# Tuning an antibody against a bacterial plasmid stabilization protein

The starting design is an antibody Fv modelled against a helical face and nearby loops of a bacterial plasmid stabilization protein. All structures and binding effects here are computed, not measured, and may be mistaken.

Target sequence: MTYAVQILPVAARAIRKLSPEAKRRVQAMIELLEDDPRPPAAKKLTARPEWRVRSGDYRLLYRIEDAVLTVTIVDAGHRREIYR

Starting design: VH: EVQLVESGGGLVQPGGSLRLSCAASGFNFSTKSMNWVRQAPGKGLEWVGEILNKTLDYTTHYAESVKGRFTISRDDSKNSLYLQMNSLKTEDTAVYYCARGFVGLVTLPRPYTNMDPWGQGTTVTVSS VL: DIVMTQTPLSLSVTPGQPASISCKSSQSLVNSDGGAFLNWVLQKPGQSPQRLIYEVSNRASGVPDRFSGSGSGTDFTLKISRVEAEDVGVYYCMQMFGDPTFGQGTKLEIK

Computed backbone of the complex, before any changes:
Amino acid sequence: MTYAVQILPVAARAIRKLSPEAKRRVQAMIELLEDDPRPPAAKKLTARPEWRVRSGDYRLLYRIEDAVLTVTIVDAGHRREIYR
Amino acid sequence: EVQLVESGGGLVQPGGSLRLSCAASGFNFSTKSMNWVRQAPGKGLEWVGEILNKTLDYTTHYAESVKGRFTISRDDSKNSLYLQMNSLKTEDTAVYYCARGFVGLVTLPRPYTNMDPWGQGTTVTVSS
Amino acid sequence: DIVMTQTPLSLSVTPGQPASISCKSSQSLVNSDGGAFLNWVLQKPGQSPQRLIYEVSNRASGVPDRFSGSGSGTDFTLKISRVEAEDVGVYYCMQMFGDPTFGQGTKLEIK
Repeated sequence: MTYAVQILPVAARAIRKLSPEAKRRVQAMIELLEDDPRPPAAKKLTARPEWRVRSGDYRLLYRIEDAVLTVTIVDAGHRREIYR
Repeated sequence: EVQLVESGGGLVQPGGSLRLSCAASGFNFSTKSMNWVRQAPGKGLEWVGEILNKTLDYTTHYAESVKGRFTISRDDSKNSLYLQMNSLKTEDTAVYYCARGFVGLVTLPRPYTNMDPWGQGTTVTVSS
Repeated sequence: DIVMTQTPLSLSVTPGQPASISCKSSQSLVNSDGGAFLNWVLQKPGQSPQRLIYEVSNRASGVPDRFSGSGSGTDFTLKISRVEAEDVGVYYCMQMFGDPTFGQGTKLEIK
């Protein structure tokens, strides 16, 4: 499995603030996306280009570009985070 | 084919220092989290700490029993994991294992991490 | 830290008979999505630990189907339906809900 993962600056800042335990879960989600950008844990968001994958109370929002085998993490955080 | 081989164990006096190494092969080391786990003679397993990958800024986290005395590091170019142990105590006497953080398929719709594989271990003896 | 308590600590079993090992955690290992962060690890005599069961009930590759895991919340069980000589070793439950912690271990012997 060969998808490269990129992380937008805003998502990187959000990840940096997480506890060590939460960072471990984020890394696990990222490893899953490298192998399969559409894992069972993922959901395509309605009327948006993003996908969402969850582990417990944490989630990643990301975009998939199959033509260049790239996943871009656009947001990360606790599930109670307000969208926009 | 996936292998982890620890080295660097030995006899050291209390207050001394020792550096352990773990050589990895057969998998993409740079993407995985890595753990150190120890086992005192005749005792059970005790997690020592972890180091995450470059994407997570090589974040480390330690058990309270070793915090401030032990430092985990890695060199992805050499497929190597390290444990620097300072201010050693007799209670640190143990076999030290490295273990790969493993993200496997789950029956529920979420990723799950465990430890697989484990190395063969290297023995540290802290005594006068 | 999450404390993991195993019972029994030692088990002597006649070949072909079942064995059951209990693991209790000091807090729930189940998060809001229903997943439980409980693993079982086996250490055979003279060997390093090896993965046995992950996420409560999933057998690792190569683990015979006589091994099964169950439980939820704080109470988890490993069962061996018919113990064989090769099953001798120390069984540990391990959680990765928080900082990883292990039970004390259960030594399984053949009598």

Residues are numbered sequentially along each chain, not by an antibody scheme. The heavy chain gathers around target Lys23, Gln27 and Glu31, and its CDR-H3 loop covers target Ala28, Met29 and Leu32. The light chain meets target Arg25, Gly56 and Asp57. Both chains form salt bridges with target Arg24.

## Round 1

What happens on mutating heavy-chain leucine 56 to aspartate, where the leucine rests against target Lys23 and Gln27?

Predicted affinity falls sharply, and the starting sequence remains the working design. No reliable binding pose emerges. Despite the nearby lysine, a short, charged side chain probably cannot replace leucine's nonpolar contact.

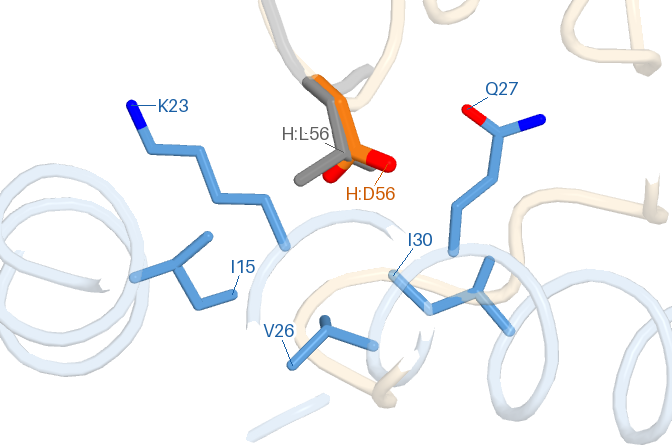
Heavy-chain leucine 56 (gray) to aspartate (orange), overlaid on the earlier pose, with target Ile15, Lys23, Val26, Gln27 and Ile30 in blue. Dashes in these pictures mark polar contacts in a single prediction; only those that persist from model to model count as bonds in the text.

## Round 2

What comes of changing heavy-chain aspartate 57 to glutamate, where the aspartate only grazes target Arg16?

The mutation is predicted to be beneficial and joins the working design. Glu57 lies against Arg16 and forms a salt bridge, probably thanks to the reach of its extra methylene. Heavy-chain Thr55 also gains contact with target Ile30, while heavy-chain Leu52 loses target Arg24.

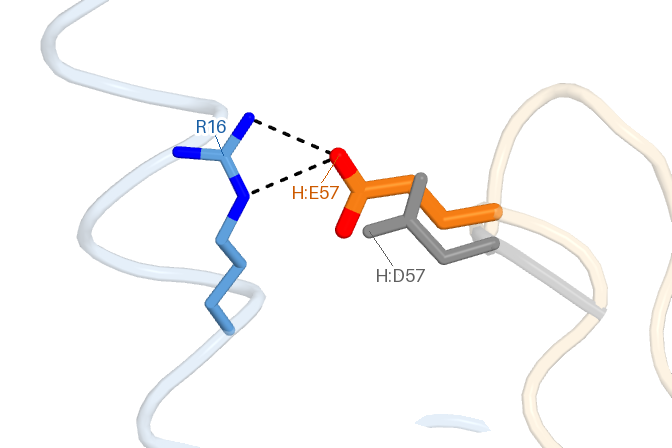
Heavy-chain aspartate 57 to glutamate, beside target Arg16.

## Round 3

How does heavy-chain asparagine 53 to histidine fare, given that the asparagine touches target Gln27 and makes a backbone hydrogen bond to it?

It is predicted to be strongly deleterious and is dropped. The variant cannot be placed with confidence; the ring may be too bulky here.

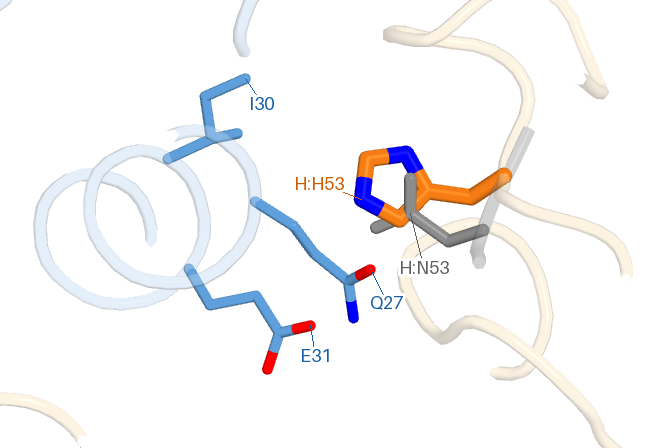
Heavy-chain asparagine 53 to histidine, near target Gln27, Ile30 and Glu31.

## Round 4

What follows from light-chain methionine 96 to tyrosine, at a CDR-L3 position without steady target contact?

Predicted affinity falls steeply, so methionine stays. There is no dependable pose to explain this, though the larger side chain may distort a loop that holds target Arg24 and Arg25.

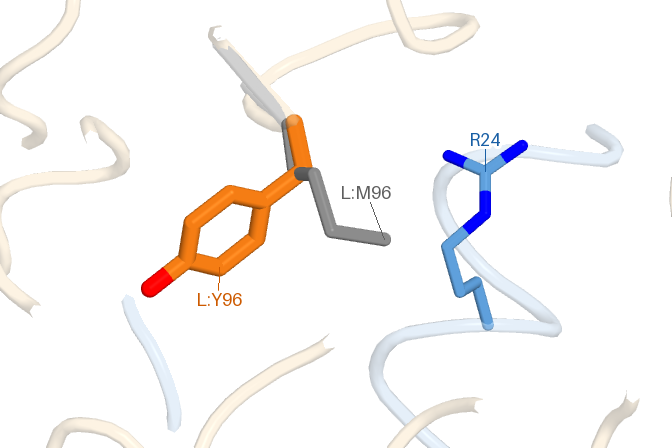
Light-chain methionine 96 to tyrosine, overlaid on the earlier pose near target Arg24.

## Round 5

What about light-chain phenylalanine 97 to tyrosine, where the backbone hydrogen-bonds to target Arg25?

The change is predicted to be neutral and is not kept. The bond persists, and the added hydroxyl appears to find no target partner.

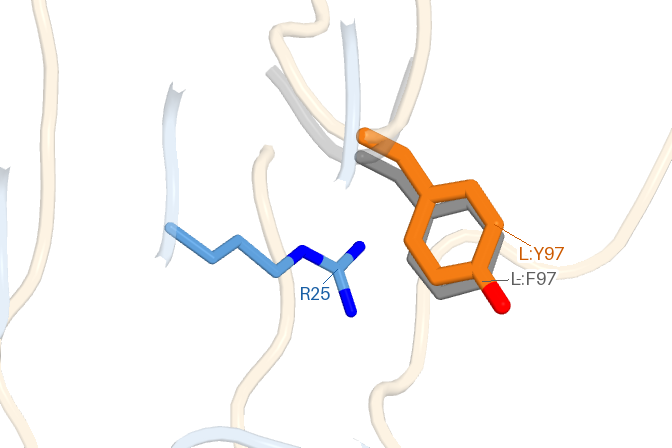
Light-chain phenylalanine 97 to tyrosine, beside target Arg25.

## Round 6

What does light-chain aspartate 33 to isoleucine do, where the aspartate touches target Gly56 and hydrogen-bonds to its backbone?

A large fall in predicted affinity rules it out. Isoleucine contacts target Arg54 and Gly56, but its side chain cannot hydrogen-bond. The exposed loop backbone seems to need a polar partner.

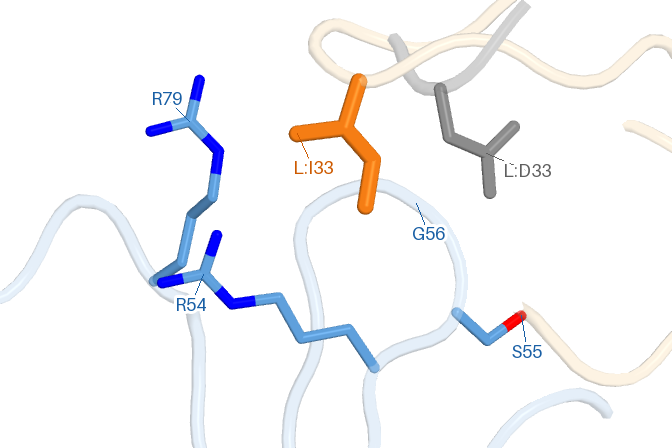
Light-chain aspartate 33 to isoleucine, with target Arg54, Ser55, Gly56 and Arg79.

## Round 7

How does heavy-chain leucine 56 to aspartate fare with Glu57 now next door and the leucine still against target Lys23 and Gln27?

Predicted affinity again falls sharply, and leucine stays. The pose is again uncertain, reinforcing the inference that this position needs a hydrophobic residue.

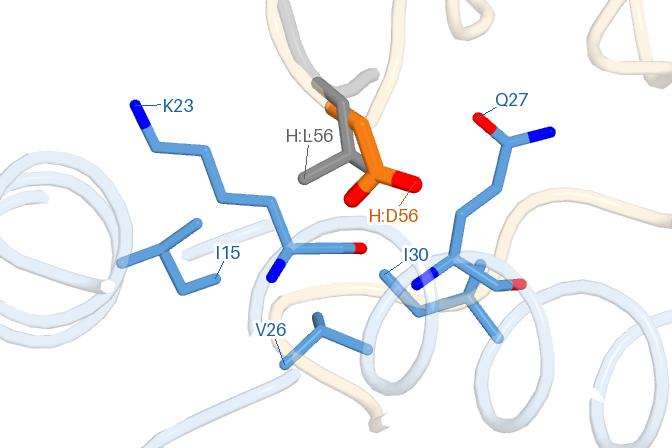
Heavy-chain leucine 56 to aspartate, overlaid on the earlier pose among target Ile15, Lys23, Val26, Gln27 and Ile30.

## Round 8

What is the effect of heavy-chain leucine 52 to valine, where the leucine spans target Lys23 and Gln27?

It is predicted to be highly deleterious and is discarded. Valine reaches only Gln27. Heavy-chain Asn53 loses its hold on that glutamine, and heavy-chain Lys32 swaps its salt bridge from target Glu31 to Asp35. The shorter side chain apparently lets the interface shift.

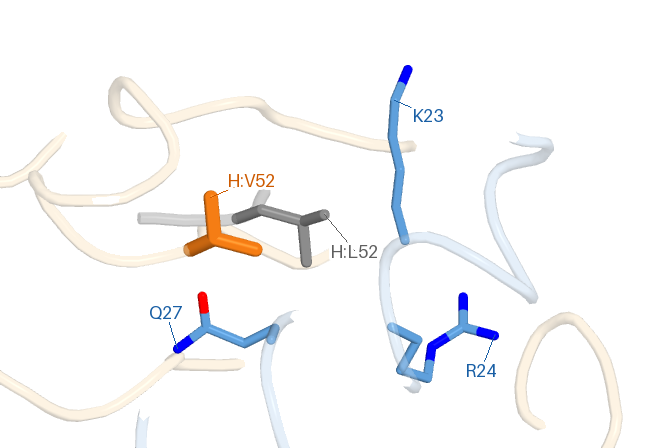
Heavy-chain leucine 52 to valine, with target Lys23, Arg24 and Gln27.

## Round 9

What happens with light-chain serine 32 to glycine, where the serine hydrogen-bonds to target Asp57?

Predicted affinity holds about steady, and the working design keeps serine. Glycine merely brushes Asp57, suggesting that the bond adds little, although renewed contact between heavy-chain Leu52 and target Arg24 could compensate.

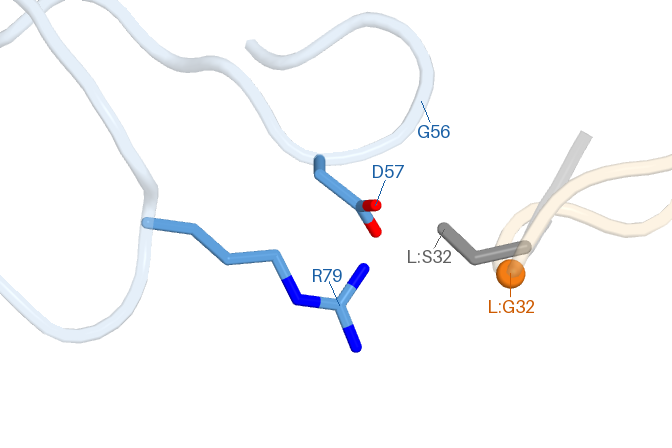
Light-chain serine 32 to glycine, near target Gly56, Asp57 and Arg79.

## Round 10

What results from heavy-chain lysine 32 to asparagine, where the lysine forms a salt bridge with target Glu31?

Predicted affinity falls by a wide margin, so lysine remains. No convincing pose is found. Shorter and uncharged, asparagine cannot make the salt bridge, which probably anchors CDR-H1.

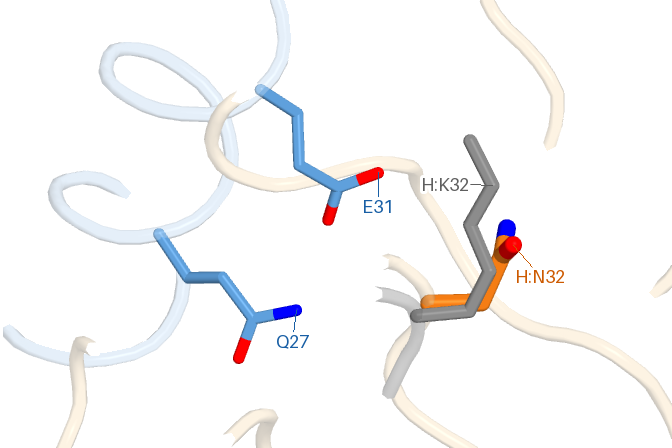
Heavy-chain lysine 32 to asparagine, overlaid on the earlier pose near target Gln27 and Glu31.

## Round 11

And light-chain methionine 96 to arginine, where the methionine has no consistent target partner?

This is predicted to be strongly deleterious and is set aside. The pose is unresolved, as with tyrosine. Both larger, more polar replacements may disturb the antibody's own packing.

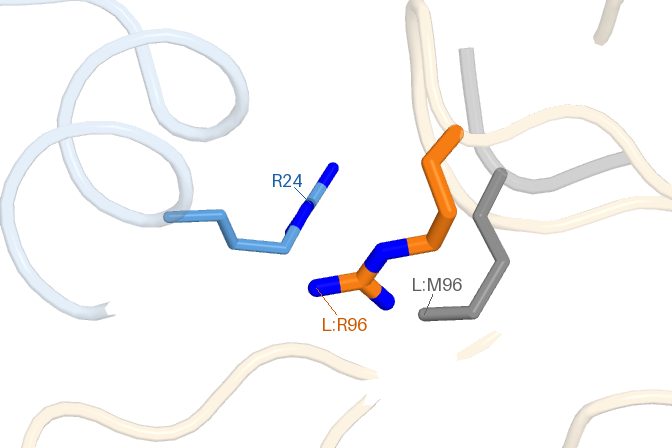
Light-chain methionine 96 to arginine, near target Arg24.

## Round 12

What does heavy-chain leucine 56 to isoleucine bring at the contact with target Lys23 and Gln27?

The predicted effect is neutral, and leucine is retained. Isoleucine keeps both contacts and also reaches target Ile15 and Val26. Set beside aspartate, this suggests that hydrophobic character matters more than branching.

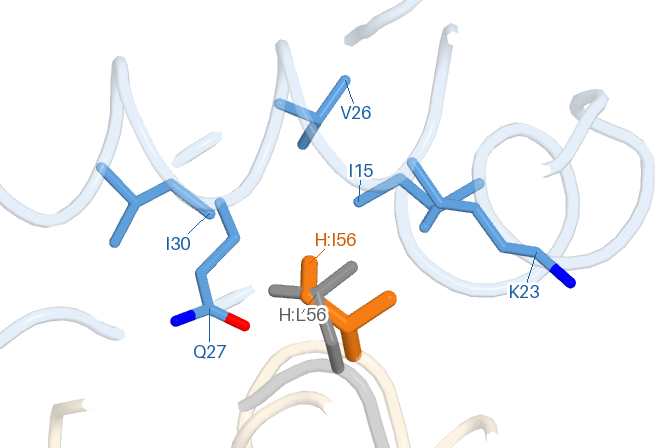
Heavy-chain leucine 56 to isoleucine, among target Ile15, Lys23, Val26, Gln27 and Ile30.

## Round 13

How does heavy-chain proline 109 to glycine turn out, where the CDR-H3 proline skims target Pro40 and Ala41?

Predicted affinity rises, and Gly109 enters the working design. Its faint contacts with target Leu32, Pro40 and Ala41 do not explain the gain. A freer backbone may let the interface settle: light-chain Ser32 gains a hydrogen bond to target Arg79 and heavy-chain Leu52 regains target Arg24, though heavy-chain Pro111 loses target Ser55.

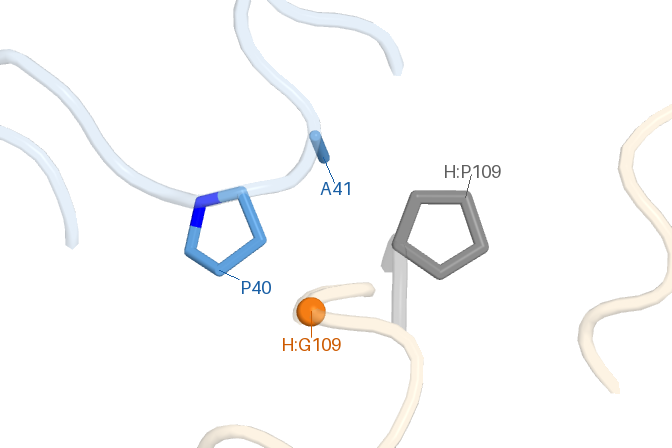
Heavy-chain proline 109 to glycine, beside target Pro40 and Ala41.

## Round 14

What about heavy-chain serine 33 to alanine, where the serine lightly touches target Gln27 and Glu31?

Predicted affinity is essentially unchanged, so serine stays. Alanine makes the same glancing contacts, implying that the hydroxyl contributes little.

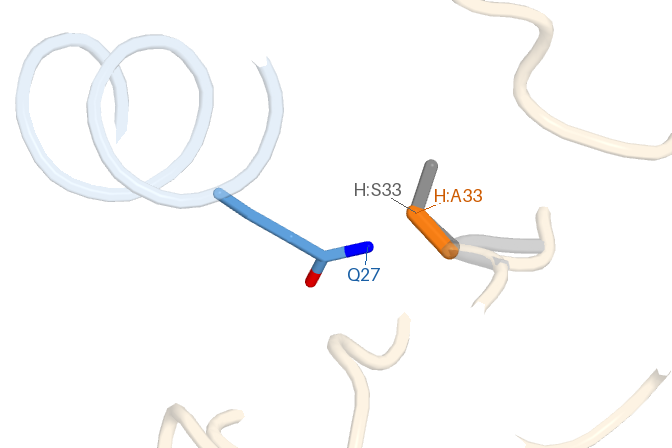
Heavy-chain serine 33 to alanine, near target Gln27.

## Round 15

What follows from heavy-chain proline 111 to isoleucine, with the proline now resting on target Leu32?

The mutation is predicted to be neutral and is not carried forward. Isoleucine meets target Met29, Leu32, Ala41 and Ser55. Its broader contact may be offset by the loss of proline's rigidity.

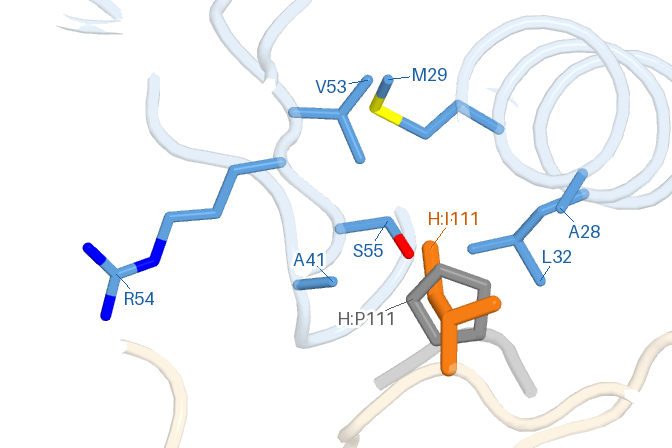
Heavy-chain proline 111 to isoleucine, with target residues including Met29, Leu32, Ala41 and Ser55.

## Round 16

How does heavy-chain asparagine 53 to threonine fare, where the asparagine lies against target Gln27 and makes a backbone hydrogen bond to it?

Predicted affinity stays about level, and asparagine remains. Threonine keeps both interactions and adds a hydrogen bond to Gln27, but heavy-chain Thr31 loses its own, perhaps cancelling the gain. A compact polar residue seems to fit where histidine does not.

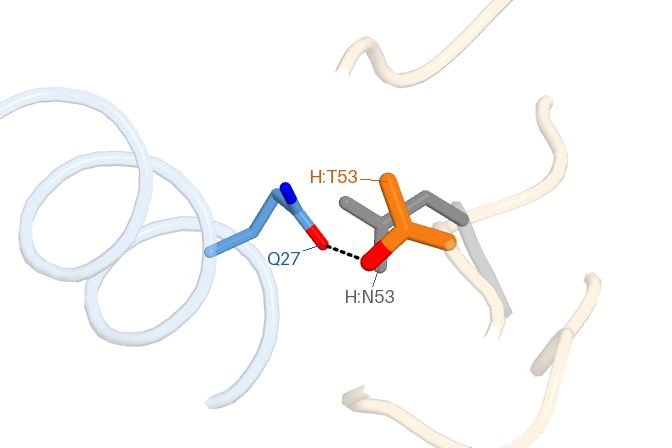
Heavy-chain asparagine 53 to threonine, beside target Gln27.

## Round 17

What comes of heavy-chain threonine 55 to leucine, where the threonine contacts target Ile7?

It is predicted to be beneficial and is kept. Leucine covers both Val5 and Ile7 on a target strand, and probably suits this nonpolar patch better than the smaller, polar threonine. Light-chain Asn31 also gains a hydrogen bond to target Arg25, while the contacts with target Arg24 and Arg79 gained in round 13 disappear.

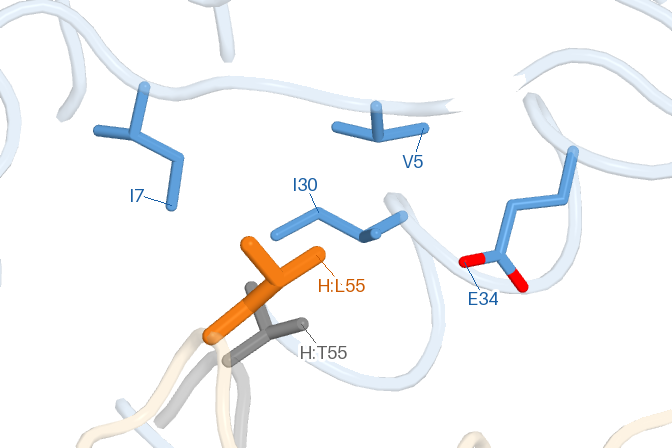
Heavy-chain threonine 55 to leucine, with target Val5, Ile7, Ile30 and Glu34.

## Which design is best overall?

The best carries three heavy-chain mutations: aspartate 57 to glutamate, proline 109 to glycine and threonine 55 to leucine. Its predicted affinity is far above that of the starting design, and its interface is modelled with confidence.

Final design: VH: EVQLVESGGGLVQPGGSLRLSCAASGFNFSTKSMNWVRQAPGKGLEWVGEILNKLLEYTTHYAESVKGRFTISRDDSKNSLYLQMNSLKTEDTAVYYCARGFVGLVTLGRPYTNMDPWGQGTTVTVSS VL: DIVMTQTPLSLSVTPGQPASISCKSSQSLVNSDGGAFLNWVLQKPGQSPQRLIYEVSNRASGVPDRFSGSGSGTDFTLKISRVEAEDVGVYYCMQMFGDPTFGQGTKLEIK

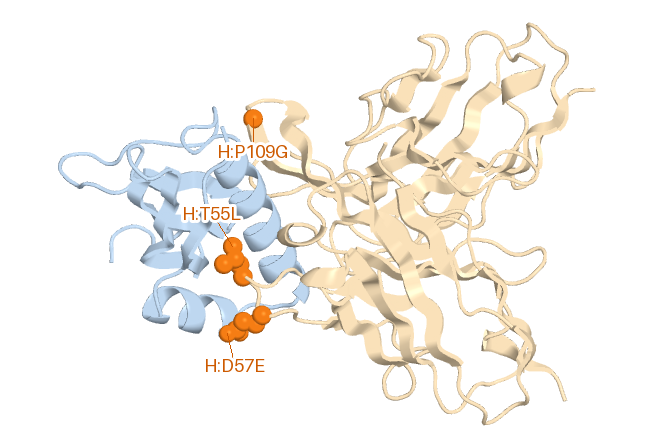
The whole final complex, with the target pale blue, the antibody pale orange and the mutated side chains as orange spheres.

## What does this target want from a binder?

The predictions favor complementary charges around the target's helices: heavy-chain Lys32 for target Glu31, heavy-chain Glu50 and light-chain Asp99 for target Arg24, and an acid of glutamate's length at heavy-chain 57 for target Arg16.

They also favor sizeable aliphatic side chains in CDR-H2. Leucine at heavy-chain 52 and leucine or isoleucine at 56 lie against target Lys23 and Gln27, while leucine at heavy-chain 55 covers target Val5 and Ile7. Compact polar residues suit the hydrogen-bonding sites, with asparagine or threonine at heavy-chain 53 and aspartate at light-chain 33. In CDR-H3, glycine is preferred to proline at 109, and either proline or isoleucine serves at 111.

The predictions argue against shortening heavy-chain 52, placing a ring at 53 or an acid at 56, removing the charge at heavy-chain 32, making light-chain 33 hydrophobic, or enlarging light-chain Met96. Extra contacts alone do not reliably raise predicted affinity.